A binder for this site on BcsD, a cellulose biosynthesis protein from Halomonadaceae, faces a mixed surface. Acidic side chains and loop backbone lie beside leucines and a proline, so polar groups must find partners while nonpolar ones find cover. The binder here is a nanobody, numbered sequentially along its chain, as is the target. All structures and effects come from comparing computed models, and none is measured.

Target sequence: MTNPNVDTQTYLAYYTQDHCSPQWQRFLTLMFDELLTQADHEGATGFLRHIGSRLAAEWPLGEYDTLEALERSVNDALRQLDWGWVAIRPQDNHLVIQHYAFPIPSTSETSLEQSFQAVSAVLEGVYSTWINEQGGSEKTPLRCVDTNVTLRSLTFHYGR

Starting nanobody: EVQLVESGGGLVQAGESLRLSCAASGSIRAIYEVGWYRQPPGKQREGVAAIKHRGILEYAESVKGRFAISKANAKNTVYLQMNSLRPEDTAVYYCKVKTLFPDYWGQGTQVTVSS

Modelled complex:
């Protein structure tokens, strides 16, 4: 609750109760489960990352002079997708992207964990592609470094 | 190739003011911090003032209350207003722009404050 987005926890509770579409929950839960159980983990995450990359390539943000303007553009896109929002924080050696309120599909606690893994991979592809649009190197890694199942949040690092 | 160009340096007497400017020769994308550094004679380069992500201002303790950093968005120019200058403020002043990618440095401008 010391996060500058105190409303974030309120949004997470509301979002998980009222705004996760039954179509999203049921279909994607089964899709992620099947993918993660029928392929090895590296193959499954690689495929999902590629899907994310494709989605971002079809939804280009444009170029921005400031990180703040880029952050606003990302949030505008996420709002249109109903995928929550991000707070982007630069650090000395990397960029931190905190993603809140993604509609993580689940029908059980087990499927929730799997869905976090799948969504993490998709978003790695999305953010890599959007950041590279600004002129970044494809060699610079972007990876999910933390998920908070209770808060329904994901943390990514760009760089390192 | 984009270059940062500082101007406004010079020789002044203690207690006087100077205003430094920093302009980019071209477009720089994904900027998250702009700032000023200085290198006093025979010492290491040190941070002076910065406009951080989301506009948070940061100053070295030695310049708080005397220096003010600002940005003119329409001109893509960063300023450092230096008031109540002291001989210990004598240094080469550099502007720096941090982006998601490489940082950019200016060539520096000399500020000399005589006692």
């Amino acid at each position: 609750m010391t996060n500058p987005n105190v409303d974030t926890q309120t949004y997470l509770a509301y979002y998980t109760q009222d705004h996760c579409s039954p179509q999203w929950q049921r279909f994607l839960t089964l899709m992620f489960d099947e993918l993660l159980t029928q392929a090895d983990h590296e193959g499954a995450t690689g495929f999902l990352r590629h899907i994310g990359s494709r989605l971002a390539a079809e939804w280009p943000l444009g170029e921005y002079d400031t990180l703040e303007a880029l952050e606003r553009s990302v949030n505008d896109a996420l709002r249109q997708l109903d995928w929550g929002w991000v707070a982007i924080r630069p650090q000395d050696n990397h960029l931190v992207i905190q993603h809140y309120a993604f509609p993580i599909p689940s029908t059980s606690e087990t499927s929730l964990e799997q869905s976090f893994q799948a969504v993490s991979a998709v978003l790695e592809g999305v953010y890599s592609t959007w950041i590279n649009e600004q002129g970044g190197s494809e060699k610079t890694p972007l990876r999910c470094v933390d998920t908070n199942v209770t808060l329904r949040s994901l943390t990514f690092h760009y760089g390192r | 190739e984009v270059q940062l160009v500082e101007s406004g340096g010079g020789l002044v007497q203690a207690g006087e003011s100077l205003r430094l400017s920093c302009a980019a020769s071209g477009s720089i994308r994904a900027i998250y911090e702009v700032g000023w550094y200085r290198q006093p004679p025979g010492k290491q380069r040190e941070g002076v003032a910065a406009i951080k992500h989301r506009g948070i201002l940061e100053y070295a303790e030695s310049v708080k209350g005397r220096f003010a950093i600002s940005k003119a968005n329409a001109k893509n120019t960063v300023y450092l207003q230096m008031n109540s200058l002291r001989p210990e403020d004598t240094a080469v002043y550099y502007c720096k722009v941090k982006t998601l990618f490489p940082d950019y440095w200016g060539q520096g401008t000399q500020v000399t404050v005589s006692s």

At the outset, the nanobody's CDR1 loop pairs its backbone with the target's Tyr64, Asp65 and Leu67. CDR2 lies by the target's Glu68, Glu71 and Pro90, and CDR3 reaches Leu95 and the region from Ile131 to Gly136. Each mutant is compared with the parent sequence, the best design up to that point.

His53→Phe, in CDR2, ranks better and becomes the parent sequence. Both rings rest on the target's Leu67, Glu68 and Pro90. Histidine's hydrogen bond to the target's Ile88 backbone is lost, but the binder's Arg54 takes it up. A nonpolar ring probably suits the leucine and proline better.

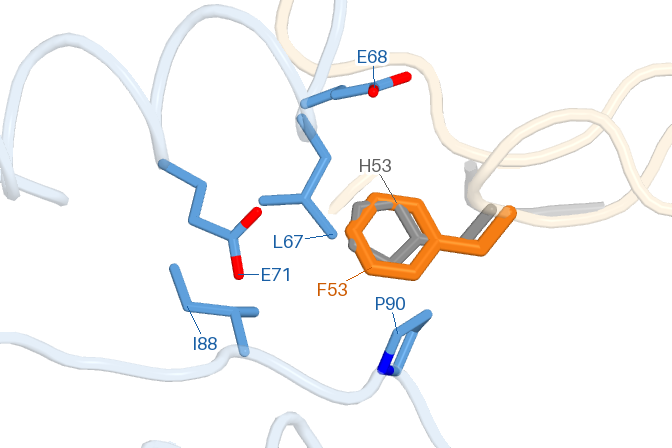
His53→Phe near the target's Leu67, Glu68 and Pro90, with the old side chain gray, the new one orange and target residues blue. The close-ups each come from a single predicted structure, whose polar contacts are dashed; only those that persist from model to model count as bonds in the text.

Tyr32→Thr, in CDR1, leaves the ranking about level and is not kept. Threonine still touches the target's Leu67 and Pro90, suggesting that a large ring is unnecessary here. At the target's Ile88, the binder gains packing from Phe53 and loses the hydrogen bond from Arg54.

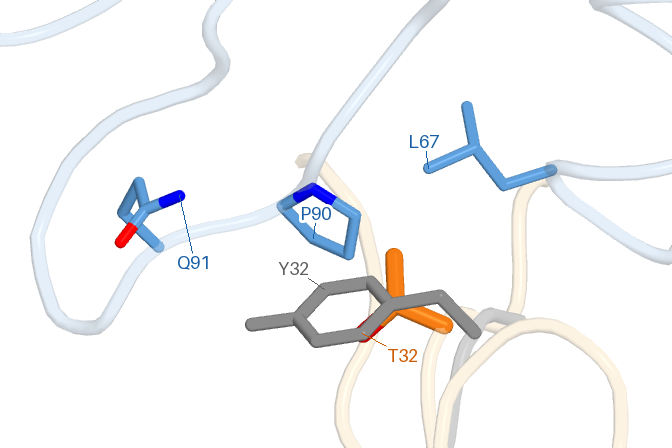
Tyr32→Thr beside the target's Leu67, Pro90 and Gln91.

Tyr32→Asp/Thr99→Ala comes out ahead in the prediction and is carried forward. Aspartate retains the contacts with the target's Leu67 and Pro90, while position 99, in CDR3, has no steady partner before or after. The binder's Arg29 now meets Gln134 and its Lys98 bonds to the Gln91 backbone, although Arg54 releases Ile88. The gain may be indirect and cannot be assigned to either swap.

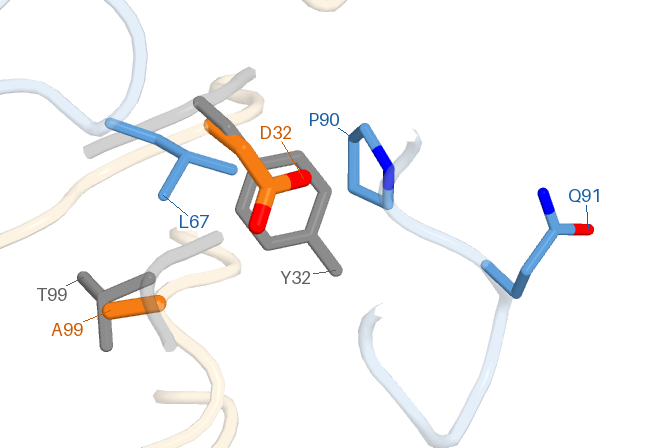
Tyr32→Asp/Thr99→Ala with the target's Leu67, Pro90 and Gln91.

With Ile31→Gly, predicted affinity is far lower, and the mutant is dropped. Ile31 pairs its backbone with the target's Asp65 and Leu67, whereas the glycine mutant has no reliable docked position. Glycine could form the same bonds, so the branched side chain may serve to hold CDR1 in shape.

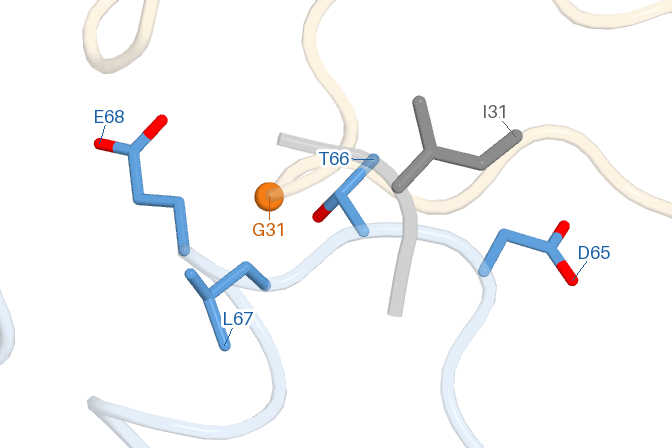
Ile31→Gly, laid onto the parent's pose, near the target's Asp65, Thr66 and Leu67.

Ile31→Gln/Lys98→Glu ranks far worse, and the parent sequence stands. The model cannot place this mutant with confidence. Besides altering position 31, it reverses the charge of a CDR3 lysine that bonds to the target's Gln91 backbone and lies against Asp92. Repulsion from that aspartate is plausible, but either swap could be responsible.

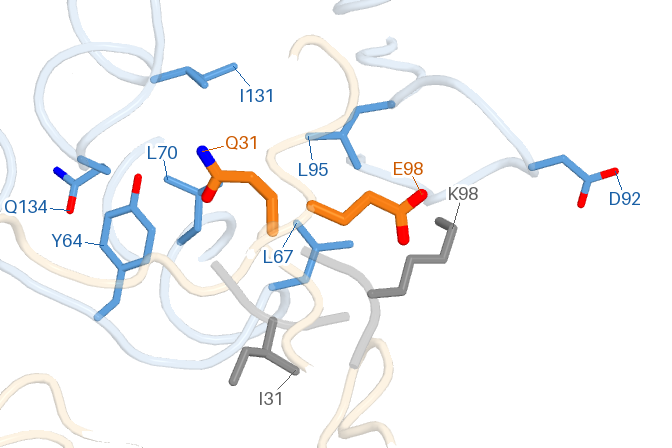
Ile31→Gln/Lys98→Glu among the target's Tyr64, Leu67, Asp92 and Leu95.

Arg29→Ile/Arg54→Phe falls far behind in the prediction and is set aside. In the parent, Arg29 forms a salt bridge with the target's Glu63, and Arg54 with Glu71. Nonpolar replacements can supply neither, which may explain why no convincing complex emerges.

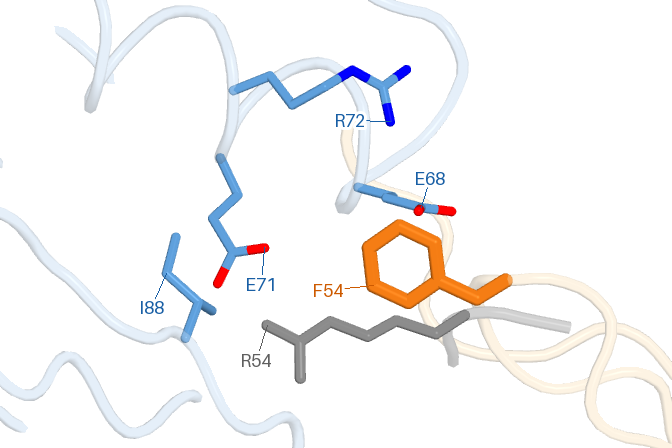
Arg54→Phe, laid onto the parent's pose, near the target's Glu68, Glu71 and Arg72.

Ala30→Val/Asp32→Tyr ranks about the same, so the parent sequence stays. Valine preserves the backbone bonds to the target's Tyr64 and Asp65 and adds packing on Leu67, Leu70 and Gln134. Tyrosine covers Leu67 and Pro90 as aspartate did. The binder's Arg29 loses Gln134 and its Lys98 loses Gln91, so gains and losses may cancel.

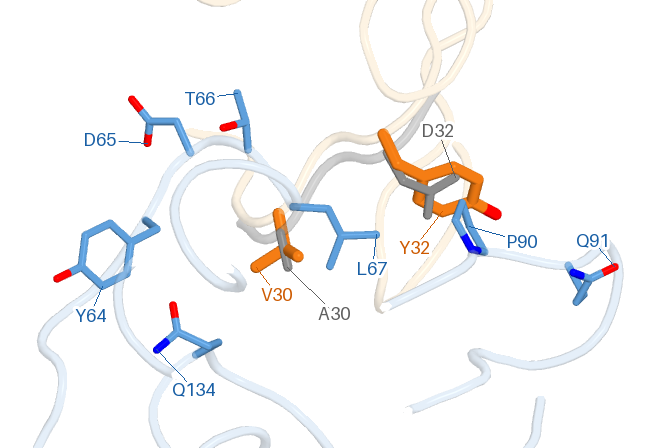
Ala30→Val/Asp32→Tyr beside the target's Tyr64, Asp65, Leu67 and Pro90.

For Arg54→Lys/Pro102→Gly, predicted affinity is higher, making this the parent sequence. Lysine keeps the salt bridge to the target's Glu71 and also lies against Glu68, though the binder's Lys98 gives up its bond to Gln91. Position 102 has no lasting contact in either form, but glycine may let CDR3 settle differently. The two contributions cannot be separated.

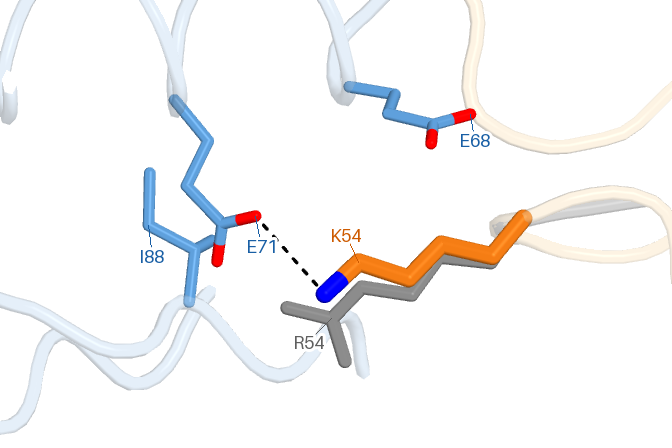
Arg54→Lys near the target's Glu68, Glu71 and Ile88.

Ile28→Lys, in CDR1, ranks worse and is discarded. Isoleucine only grazes the target's Asp65, and lysine packs against it without forming a salt bridge. The contacts do not explain the loss, but a nearby acid evidently does not guarantee a benefit from positive charge.

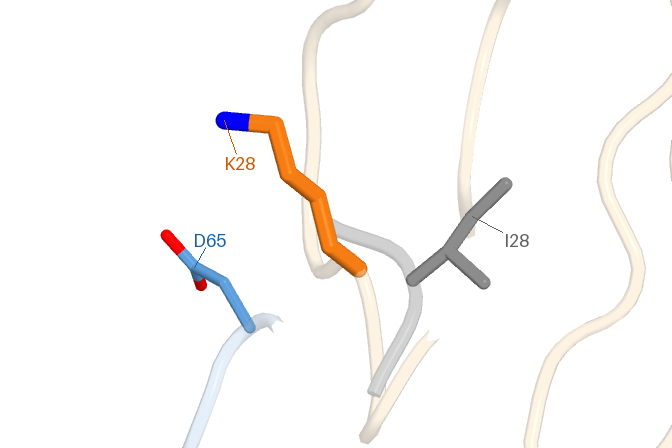
Ile28→Lys beside the target's Asp65.

Phe53→Tyr/Leu100→Thr comes out roughly even and is not adopted. Tyrosine keeps the ring's packing and adds a hydrogen bond to the target's Glu71. In CDR3, the smaller threonine retains the target's Tyr158 but trades Ile131 and Gln134 for Leu95, and the binder's Ala30 loses Leu67. The new bond may offset poorer packing.

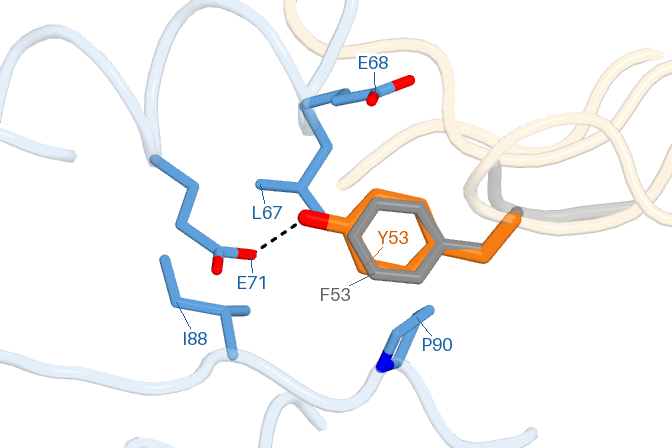
Phe53→Tyr with the target's Leu67, Glu68, Glu71 and Pro90.

Glu58→Lys/Phe101→Arg ranks better and replaces the parent sequence. Position 58, in CDR2, makes no steady contact either way. In CDR3, phenylalanine lay on the target's Ile131, Gln134, Gly135 and Gly136, while arginine touches only Gly136. These contacts do not account for the gain. Both swaps make the binder more positive, which may suit this acidic site.

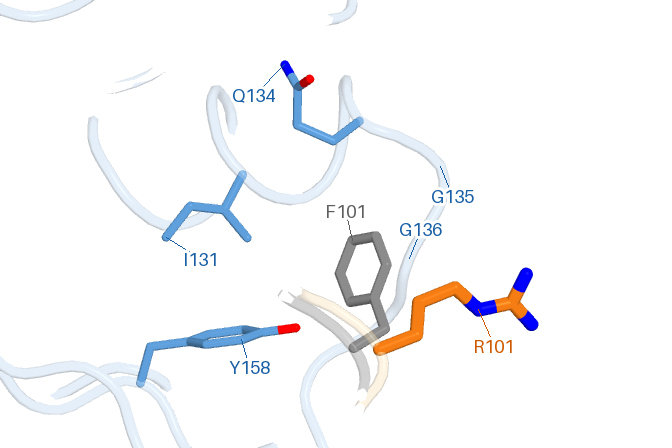
Phe101→Arg near the target's Ile131, Gln134, Gly135 and Gly136.

Arg29→Lys/Ala30→Tyr comes out far behind in the prediction and is rejected. Arginine bridges the target's Glu63 and Asp65 and touches Gln134, but lysine holds only Asp65. Tyrosine keeps the backbone bonds, yet packs on the target's Glu63, Tyr64 and Leu70 in place of Leu67. The binder's Lys98 also loses a bond to the Asp92 backbone. Reduced charge pairing, crowding by the ring, or both may be at fault.

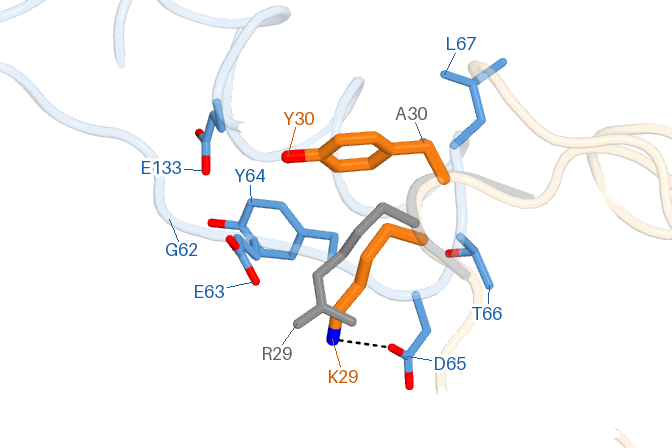
Arg29→Lys/Ala30→Tyr along the target's Glu63, Tyr64, Asp65 and Leu67.

Predicted affinity is far lower for Leu100→Asp/Arg101→Gln, which is not retained. The parent's Leu100 nestles against the target's Ile131, Gln134 and Tyr158, with Arg101 on Gly136, and the mutant finds no dependable pose. Since threonine was tolerated at 100 in another pairing, burying a charge there is a likelier problem than losing leucine. Removing the arginine may also count.

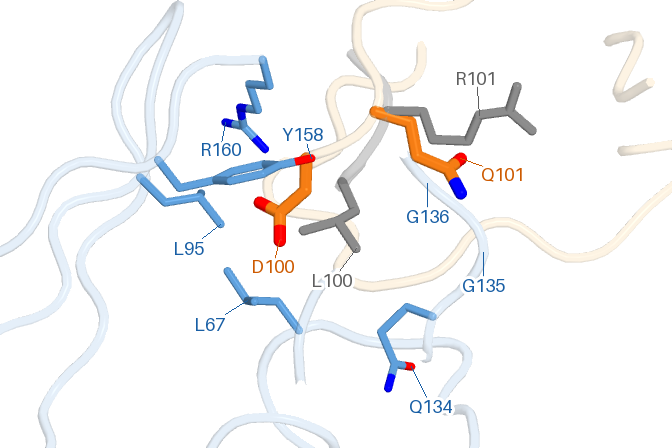
Leu100→Asp/Arg101→Gln, laid onto the parent's pose, near the target's Gln134, Gly136, Tyr158 and Arg160.

Ile28→Tyr/Ala30→Phe ranks far worse and is abandoned, with its docking left uncertain. The parent's Ile28 skims the target's Asp65, while Ala30 pairs with the Tyr64 and Asp65 backbone and touches Leu67. Both mutants with a ring at 30 fare badly, hinting at limited room, although each carries a second swap.

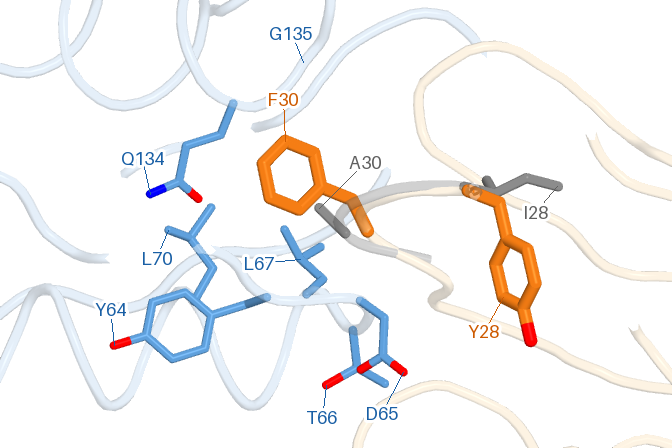
Ile28→Tyr/Ala30→Phe beside the target's Tyr64, Asp65, Leu67 and Leu70.

Ala30→Val/Phe53→Leu comes out behind in the prediction, leaving the parent sequence in place. Valine again reaches the target's Leu70 and Gln134, and leucine touches the same residues as phenylalanine. However, the binder's Lys54 loses its salt bridge to Glu71, and Leu100 takes over Gly136 from Arg101. A ring at 53 may help position the neighboring lysine, though neither swap is tested alone.

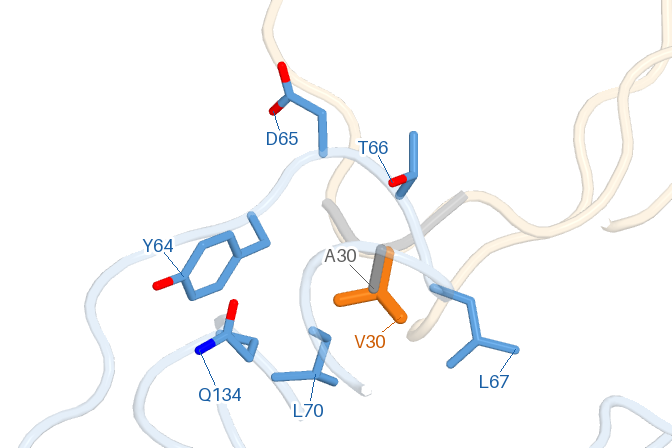
Ala30→Val with the target's Tyr64, Asp65, Leu67, Leu70 and Gln134.

Ile28→Lys/Lys98→Tyr ranks far worse and is not kept. No trustworthy complex is modelled. The parent's Lys98 packs on the target's Asp92 and bonds to its backbone, despite the like charge of Arg160 nearby. Lysine at 28 was already unfavorable alone on an earlier parent, and losing the contact with Asp92 may deepen the penalty.

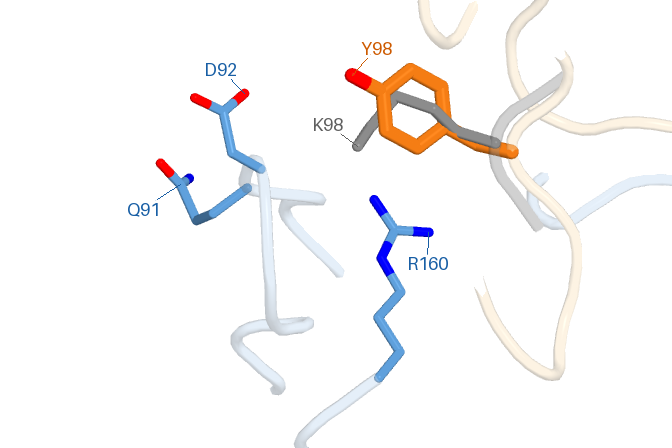
Lys98→Tyr, laid onto the parent's pose, near the target's Gln91, Asp92 and Arg160.

The best design carries Tyr32→Asp/His53→Phe/Arg54→Lys/Glu58→Lys/Thr99→Ala/Phe101→Arg/Pro102→Gly. It ranks far better than the starting nanobody, and its interface is predicted with confidence.

Final nanobody: EVQLVESGGGLVQAGESLRLSCAASGSIRAIDEVGWYRQPPGKQREGVAAIKFKGILKYAESVKGRFAISKANAKNTVYLQMNSLRPEDTAVYYCKVKALRGDYWGQGTQVTVSS

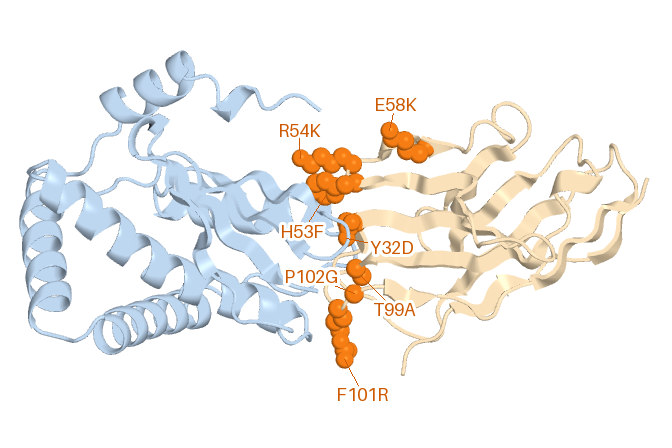
The whole final complex, with the target pale blue, the binder pale orange and side chains that differ from the start as orange spheres.

The predictions favor a binder whose CDR1 backbone pairs with the target's Tyr64, Asp65 and Leu67, using a small residue at 30 and isoleucine at 31. They favor positive side chains facing the target's acids: arginine at 29 for Glu63 and Asp65, lysine at 54 for Glu71, and lysine at 98 for Asp92. An aromatic ring at 53 suits the target's Leu67 and Pro90, and leucine at 100 suits Ile131 and Tyr158. Position 32 is tolerant, though in the final model its aspartate pairs with the target's Arg160, which also bonds to the backbone of the binder's Ala99.

The models disfavor lysine at 28 and glycine at 31. With less certainty, because the swaps come in pairs, they also disfavor rings at 30, acids at 98 or 100, and loss of the positive charges at 29 and 54.